# Side-chain requirements of a nanobody modelled against a CRAL-TRIO domain protein

The target was a CRAL-TRIO domain-containing protein from Pancrustacea, possibly represented by a single domain.

Target sequence: MKKARYERLLRRAKTEDLTEVSGIGCLYQSGVDRLGRPVVVFVGKWFPFNKINLDKALLYLIMLLDPIVKGDYVIAYFHTLTSNSNYPSFSWLKDVYNVLPYKYKKNLKAFYIMMTWWFTTFMAPAIKQKVHSLPGVEYLYTVMSPDQLEIPAFITEYDMTINGIRYFQPGAPT

Starting nanobody: QVQLQESGGGLVQPGGSLRLSCAASGTTFDFFSMGWYRQAPGKERELVASINSFDSIEYAESVEGRFTISRDNVKNTLYLQMNSLKPEDTAMYYCRDRFYDSWGQGTQVTVSS

Predicted complex (target, then binder):
Amino acid sequence: MKKARYERLLRRAKTEDLTEVSGIGCLYQSGVDRLGRPVVVFVGKWFPFNKINLDKALLYLIMLLDPIVKGDYVIAYFHTLTSNSNYPSFSWLKDVYNVLPYKYKKNLKAFYIMMTWWFTTFMAPAIKQKVHSLPGVEYLYTVMSPDQLEIPAFITEYDMTINGIRYFQPGAPT
Amino acid sequence: QVQLQESGGGLVQPGGSLRLSCAASGTTFDFFSMGWYRQAPGKERELVASINSFDSIEYAESVEGRFTISRDNVKNTLYLQMNSLKPEDTAMYYCRDRFYDSWGQGTQVTVSS
Repeated sequence: MKKARYERLLRRAKTEDLTEVSGIGCLYQSGVDRLGRPVVVFVGKWFPFNKINLDKALLYLIMLLDPIVKGDYVIAYFHTLTSNSNYPSFSWLKDVYNVLPYKYKKNLKAFYIMMTWWFTTFMAPAIKQKVHSLPGVEYLYTVMSPDQLEIPAFITEYDMTINGIRYFQPGAPT
Repeated sequence: QVQLQESGGGLVQPGGSLRLSCAASGTTFDFFSMGWYRQAPGKERELVASINSFDSIEYAESVEGRFTISRDNVKNTLYLQMNSLKPEDTAMYYCRDRFYDSWGQGTQVTVSS
């Protein structure tokens, strides 16, 4: 039942025009991490949850992730400047979680959350132990090369505003 | 694209029942959000009942317990069973597909006192 529903959604995703979602640029694959695992980036500020067609958003998510989740992968979620109107409701996240095959959870090896740790409280138990809350972009670069990671400029600009003094103090990470 | 055609409206006495149908053509809609909306003269169109892509159902407070939304994915048809009808339910009723943001032409429901 769950597998049959997912396969129908996946088939539908391959035939529908999803450019209104893909064109936002809030969810994409950005290279690989230092262990060669695909990196999926989600930019929270750009996700217009209250305005987006959520059925198309689900289809786009499945179309993008289905080939990636067949093997080990990681997620980098940027909460930078995200408001309540941007991030999904718990009920919608729960419904999405319940429709996705187990391989989405099984093959997820790390979930990096930038600029917040409060989101971890609402994560499902199977994912919680894989979650890493990071206070700045410099920490993300320890696990993935900057050359592989395409990050919107507003994120790095905001990170410098918050963490910039620390970057120039004696003994700061390089 | 999807084309939607409502039917089943009419004139009914207070306390009566009607069943509205919305036939979809051009694609299947068994996984997508659908809804019934109504517009009375001089008022804004309002949600009556919806069913989302996960089969979760929502009703307007004014119709909860009296109206039932359902769908038949084999026939690509959305239904609204309206029981215990009141004069305040008099309106043009519209079917909406939220995936393509398509509307039907509407079917008139009139509850005469």

The site was largely helical. It comprised the target's basic Arg5, Arg8, Arg12 and Lys56, acidic Asp55 and Asp95, hydrophobic Leu9, Leu58, Leu59, Trp92, Val96 and Val99, and polar Ser91, with Glu16 and Asn53 in loops. All structures and effects on binding were computed, not measured.

Numbering is sequential along each chain, following no antibody scheme. Every mutation was made in the binder, and each mutant was built on and compared with the incumbent, the best design up to that point.

## 1. Asp30Glu

The binder's Asp30, in CDR1, only grazed the target's Arg8. The verdict on Asp30Glu was a predicted gain, and the mutant became the incumbent. Glu30 formed a salt bridge with Arg8, probably because its extra methylene brought the carboxylate within reach.

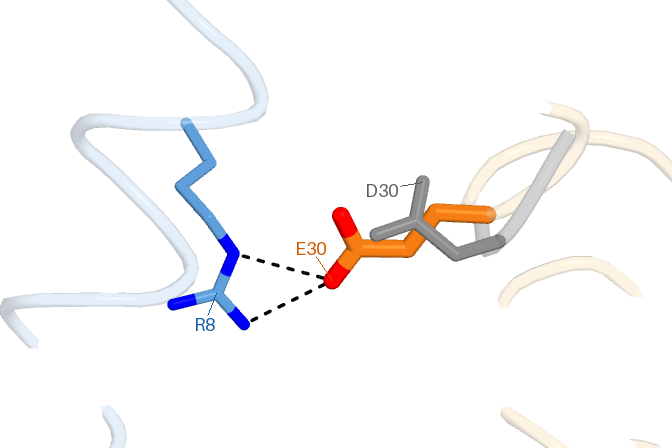
Asp30Glu beside the target's Arg8, with the old side chain gray, the new one orange and target residues blue. These views use one predicted model apiece and draw its polar contacts as dashes; the text goes by what most predictions agree on, which may be fewer bonds.

## 2. Glu30Val

Valine replaced the glutamate that paired with the target's Arg8. The target was expected to find this mutant a far looser partner. No reliable pose emerged. Since aspartate had supported a pose without the bridge, a branched, nonpolar side chain was probably unsuitable in itself.

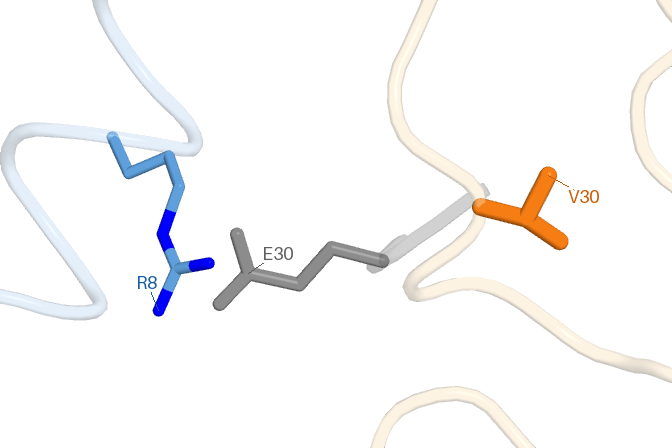
Glu30Val beside the target's Arg8.

## 3. Ser53Phe

Ser53, in CDR2, hydrogen-bonded to the target's Asp55 and, through the backbone, to Arg5. The predicted effect of Ser53Phe was detrimental. The ring packed against Leu9 and Leu58, but the Asp55 bond disappeared, as did that between the binder's Thr27 and the target's Arg12. The added bulk may have displaced the loops.

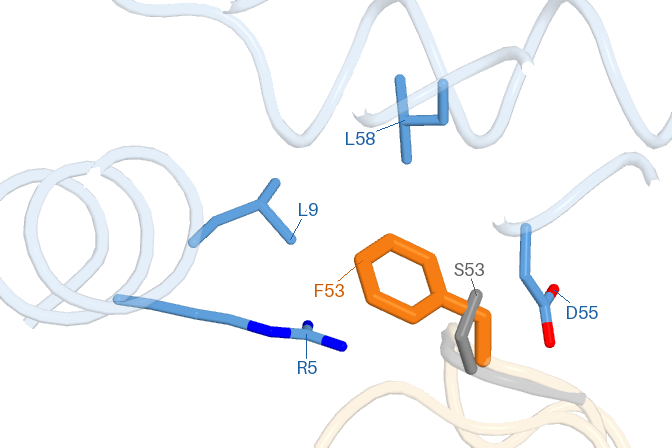
Ser53Phe among the target's Arg5, Leu9, Asp55 and Leu58.

## 4. Phe31Asp

Phe31, in CDR1, lay against the target's Arg5, Arg8 and Leu9. Phe31Asp returned a predicted loss. The aspartate formed salt bridges with those arginines and still touched Leu9, while the binder's Phe32 gained contact with the target's Asp55. Charge pairing apparently could not replace the ring's broad nonpolar surface.

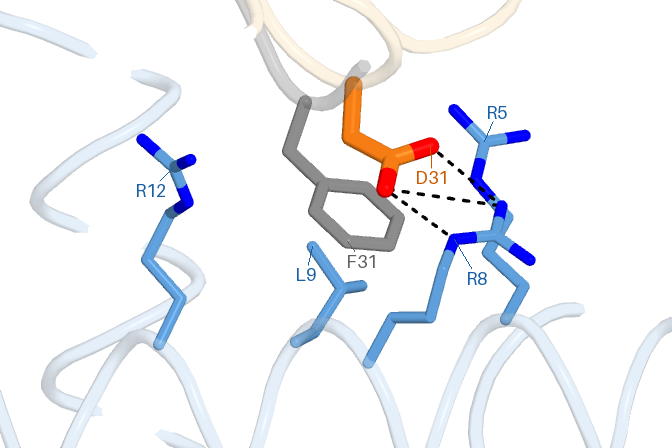
Phe31Asp with the target's Arg5, Arg8, Leu9 and Arg12.

## 5. Phe32Asp

The neighbouring Phe32 rested on the target's Arg12. With Phe32Asp engineered in, the nanobody was predicted to be a tighter partner, and it became the incumbent. Asp32 formed a salt bridge with Arg12, and the binder's Tyr100 regained contact with Arg12 and Glu16, although its Thr27 and Thr28 lost their hydrogen bonds to Arg12. A carboxylate seemingly suited this arginine better than a ring.

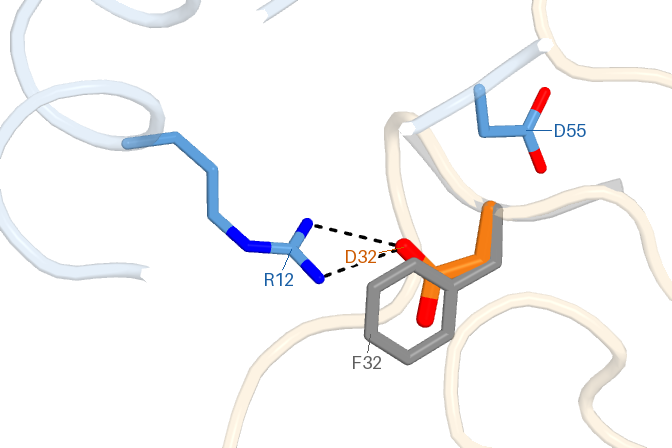
Phe32Asp with the target's Arg12 and Asp55.

## 6. Phe54Tyr and Phe99Leu

Phe54, in CDR2, covered the target's Leu58, Asp95, Val96 and Val99. Phe99, in CDR3, packed against the target's Glu16, Asp55, Lys56 and Leu59, with a backbone hydrogen bond to Asn53. The computed effect of the paired mutations was strongly detrimental. The mutant could not be placed with confidence. A buried hydroxyl at 54 or reduced packing at 99 could have been responsible.

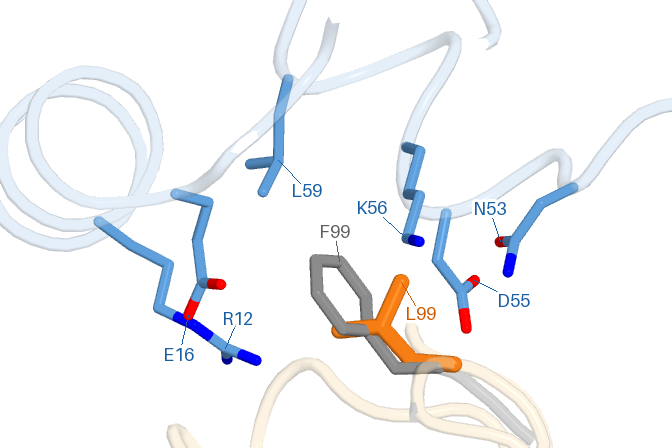
Phe99Leu, laid onto the earlier design's pose, with the target's Arg12, Glu16, Asn53, Asp55, Lys56 and Leu59.

## 7. Phe31Asn

Asparagine replaced the ring lying on the target's Arg5, Arg8 and Leu9. The verdict was a large predicted loss. Asn31 merely brushed the target's Arg12 and Asp55, and the binder also lost Glu30's bridge to Arg8 and Tyr100's packing on Glu16. A neutral amide presumably offered neither the ring's surface nor aspartate's compensating charge.

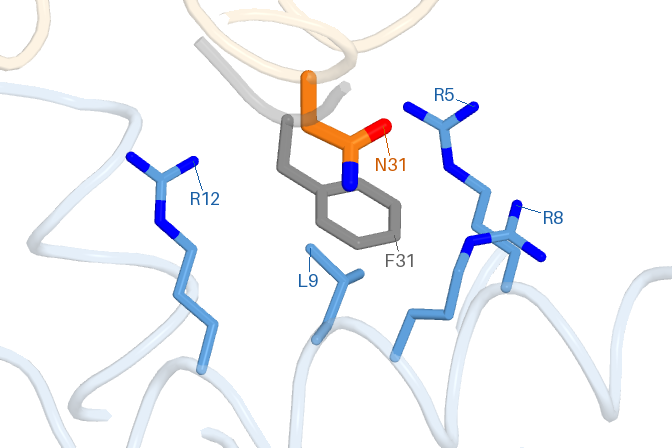
Phe31Asn with the target's Arg5, Arg8, Leu9 and Arg12.

## 8. Ser33Ala

Ser33, in CDR1, hydrogen-bonded to the target's Asp55 through both backbone and side chain. Ser33Ala was expected to make a much looser partner. No dependable pose was found. As only the hydroxyl had been removed, its bond to the carboxylate probably anchored the loop.

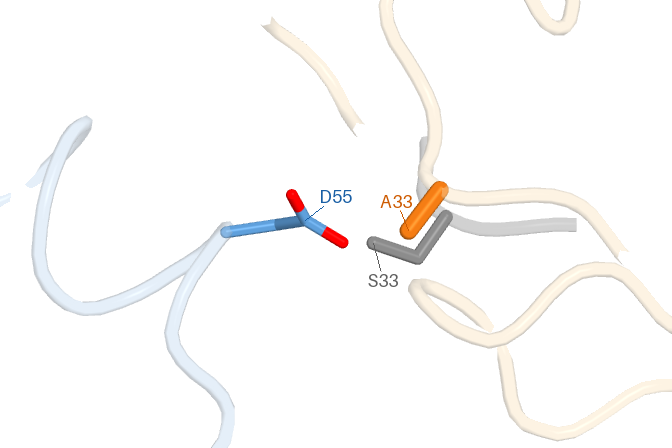
Ser33Ala beside the target's Asp55.

## 9. Phe31Trp and Ser53Ala

This mutant enlarged the ring contacting the target's Arg5, Arg8 and Leu9, and removed the hydroxyl at 53 that bonded to the target's Asp55. The predicted effect was highly unfavorable. Trp31 packed only against Arg5, and Ala53 kept just the backbone bond to that arginine, which also gained a salt bridge from the binder's own Asp55. The indole may have fitted poorly, but the mutations were not separated.

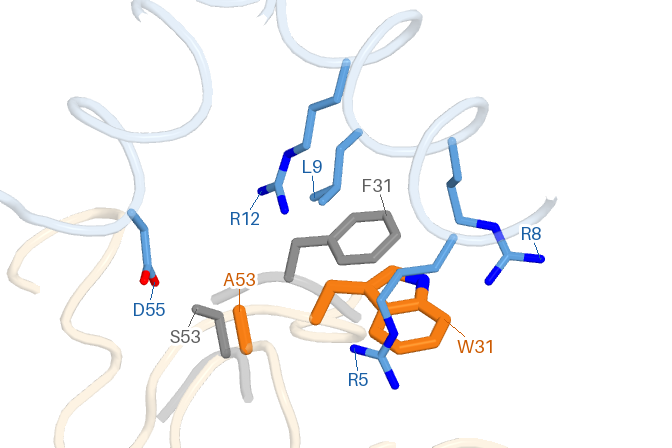
Phe31Trp and Ser53Ala with the target's Arg5, Arg8, Leu9, Arg12 and Asp55.

## 10. Phe31Ile and Phe54Arg

Both Phe31, on the target's Arg5, Arg8 and Leu9, and Phe54, on its Leu58, Asp95, Val96 and Val99, were replaced. The result was a severe predicted loss. No credible pose remained. Isoleucine lacks a flat face, and arginine would have brought charge to a mostly nonpolar patch; either might have sufficed.

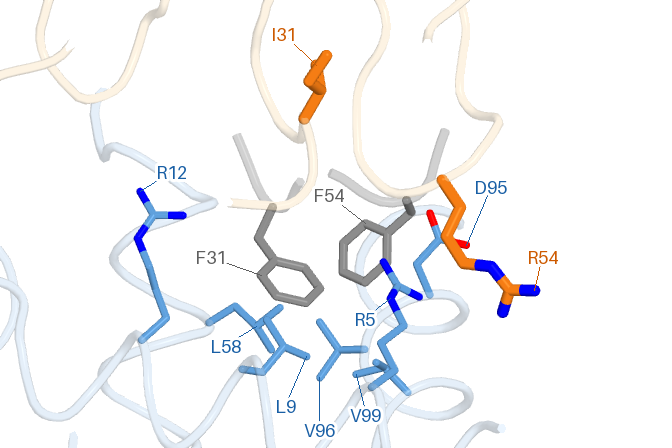
Phe31Ile and Phe54Arg, laid onto the earlier design's pose, with the target's Arg5, Leu9, Arg12, Leu58, Asp95, Val96 and Val99.

## 11. Phe31Tyr and Tyr100Lys

Phe31 packed against the target's Arg5, Arg8 and Leu9, while Tyr100, in CDR3, hydrogen-bonded to its Arg12 and Glu16 and rested on the latter. With both mutated, the target was expected to hold the binder far more loosely. The placement was uncertain. Lysine might have repelled Arg12, though the added hydroxyl at 31 could not be excluded.

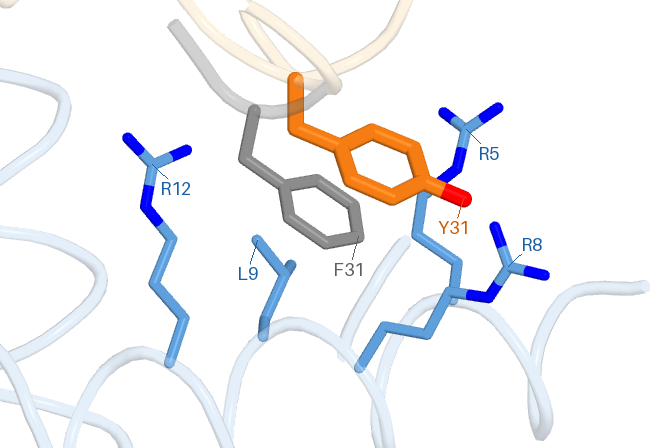
Phe31Tyr with the target's Arg5, Arg8, Leu9 and Arg12.

## 12. Ser33Pro and Ser56Ile

Ser33 was hydrogen-bonded to the target's Asp55, whereas Ser56, in CDR2, scarcely reached Asp95. The modelled effect of the pair was severely detrimental. No convincing complex formed. Proline has neither a hydroxyl nor a backbone NH to offer Asp55, a plausible cause given Ser33Ala, although isoleucine's share remained unknown.

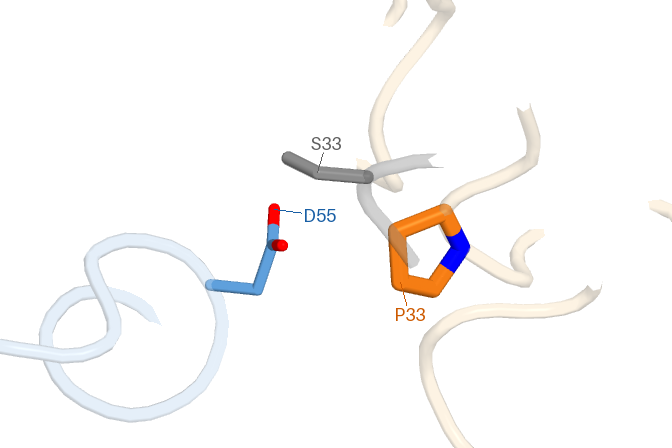
Ser33Pro beside the target's Asp55.

## 13. Phe31Gln

Glutamine took the place of the ring against the target's Arg5, Arg8 and Leu9. The verdict was a predicted loss. Gln31 made only glancing contact with the target's Arg5, Arg8 and Asp55, again suggesting that an amide could not reproduce the packing.

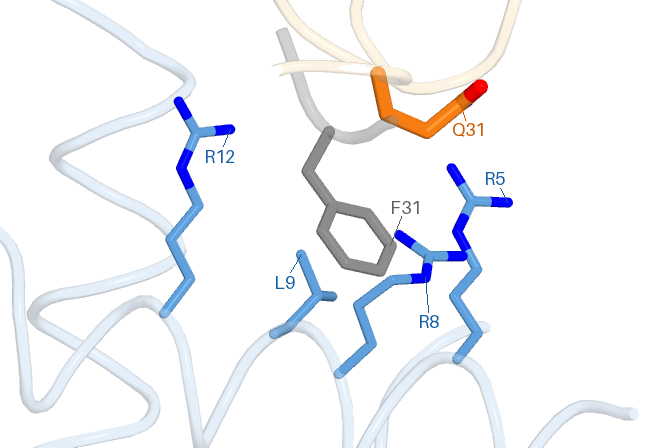
Phe31Gln with the target's Arg5, Arg8, Leu9 and Arg12.

## 14. Ser53Asp

Ser53 bonded to the target's Asp55 and, by its backbone, to Arg5. Introducing Ser53Asp was predicted to yield a far looser partner. The backbone bond survived, but the new carboxylate sat close to that of the target's Asp55, probably turning attraction into repulsion.

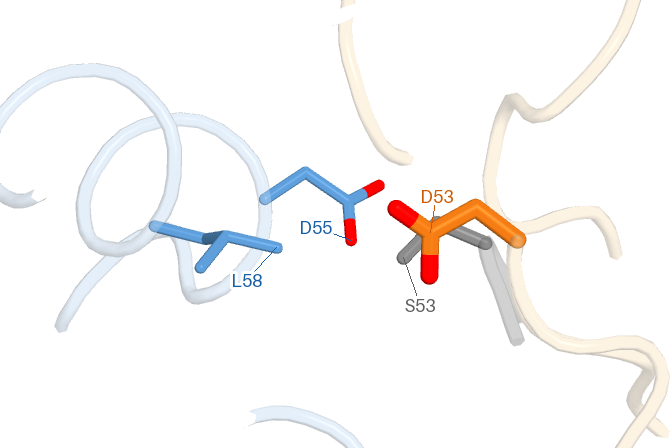
Ser53Asp with the target's Asp55 and Leu58.

## 15. Ser33Thr and Ser56Arg

This mutant altered Ser33, hydrogen-bonded to the target's Asp55, and Ser56, at the fringe of its Asp95. The predicted effect was favorable, and the mutant became the incumbent. Thr33 preserved the bonds to Asp55, while Arg56 packed against the target's Ser91 and formed a salt bridge with Asp95. That bridge was a plausible source of the gain, but neither mutation was tested alone.

Elsewhere, the binder's Phe99 switched its backbone bond from the target's Asn53 to Lys56, Phe54 lost contact with Val96, and Ser53 lost its bond to the target's Asp55, which was therefore apparently dispensable.

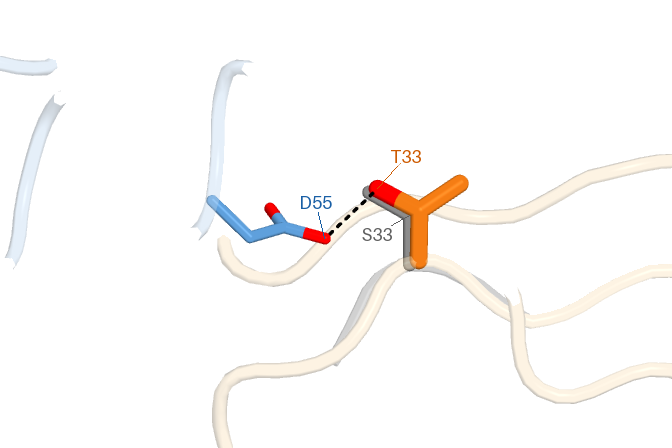
Ser33Thr beside the target's Asp55.

## 16. Phe54Tyr and Tyr100Met

Phe54 now lay on the target's Leu58 and Asp95, and Tyr100 still engaged its Arg12 and Glu16. Mutating both brought a large predicted loss. No trustworthy pose was obtained. Methionine could not have reproduced tyrosine's hydrogen bonds, but Phe54Tyr had featured in an earlier failure, leaving the cause unresolved.

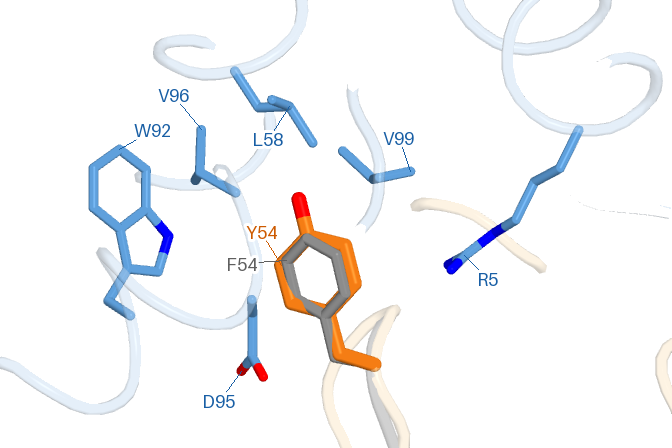
Phe54Tyr, laid onto the earlier design's pose, with the target's Arg5, Leu58, Trp92, Asp95, Val96 and Val99.

## The resulting design and the target's preferences

The best design was mutant 15, carrying Asp30Glu, Phe32Asp, Ser33Thr and Ser56Arg. It was predicted to bind far better than the starting nanobody, with a confidently modelled interface.

Final sequence: QVQLQESGGGLVQPGGSLRLSCAASGTTFEFDTMGWYRQAPGKERELVASINSFDRIEYAESVEGRFTISRDNVKNTLYLQMNSLKPEDTAMYYCRDRFYDSWGQGTQVTVSS

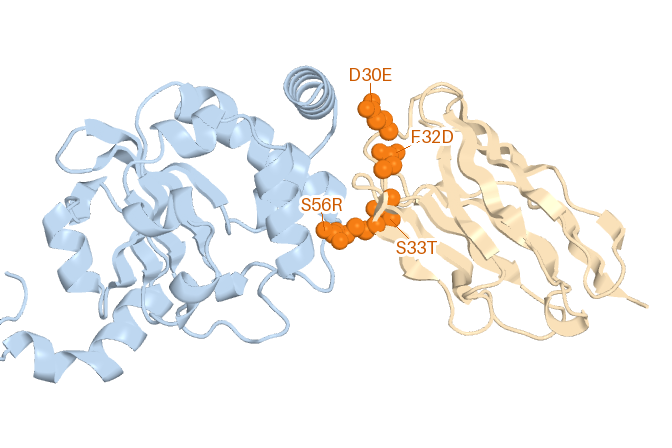
The final complex, with the target pale blue, the binder pale orange and side chains that differ from the start as orange spheres.

The predictions favored binder carboxylates at 30 and 32, facing the target's Arg8 and Arg12, with phenylalanine between them covering Arg5, Arg8 and Leu9. They favored a hydroxyl at 33 for the target's Asp55, a small uncharged serine at 53 and, alongside Thr33, arginine at 56 reaching Asp95. The binder's Phe54, Phe99 and Tyr100 supplied the remaining aromatic contacts and appeared worth retaining, although they were only mutated in pairs, and its Arg98, never varied, made a backbone bond to Asn53.

The predictions disfavored valine at 30, loss of the hydroxyl at 33, bulk or negative charge at 53, and polar replacements for Phe31, even one that formed salt bridges.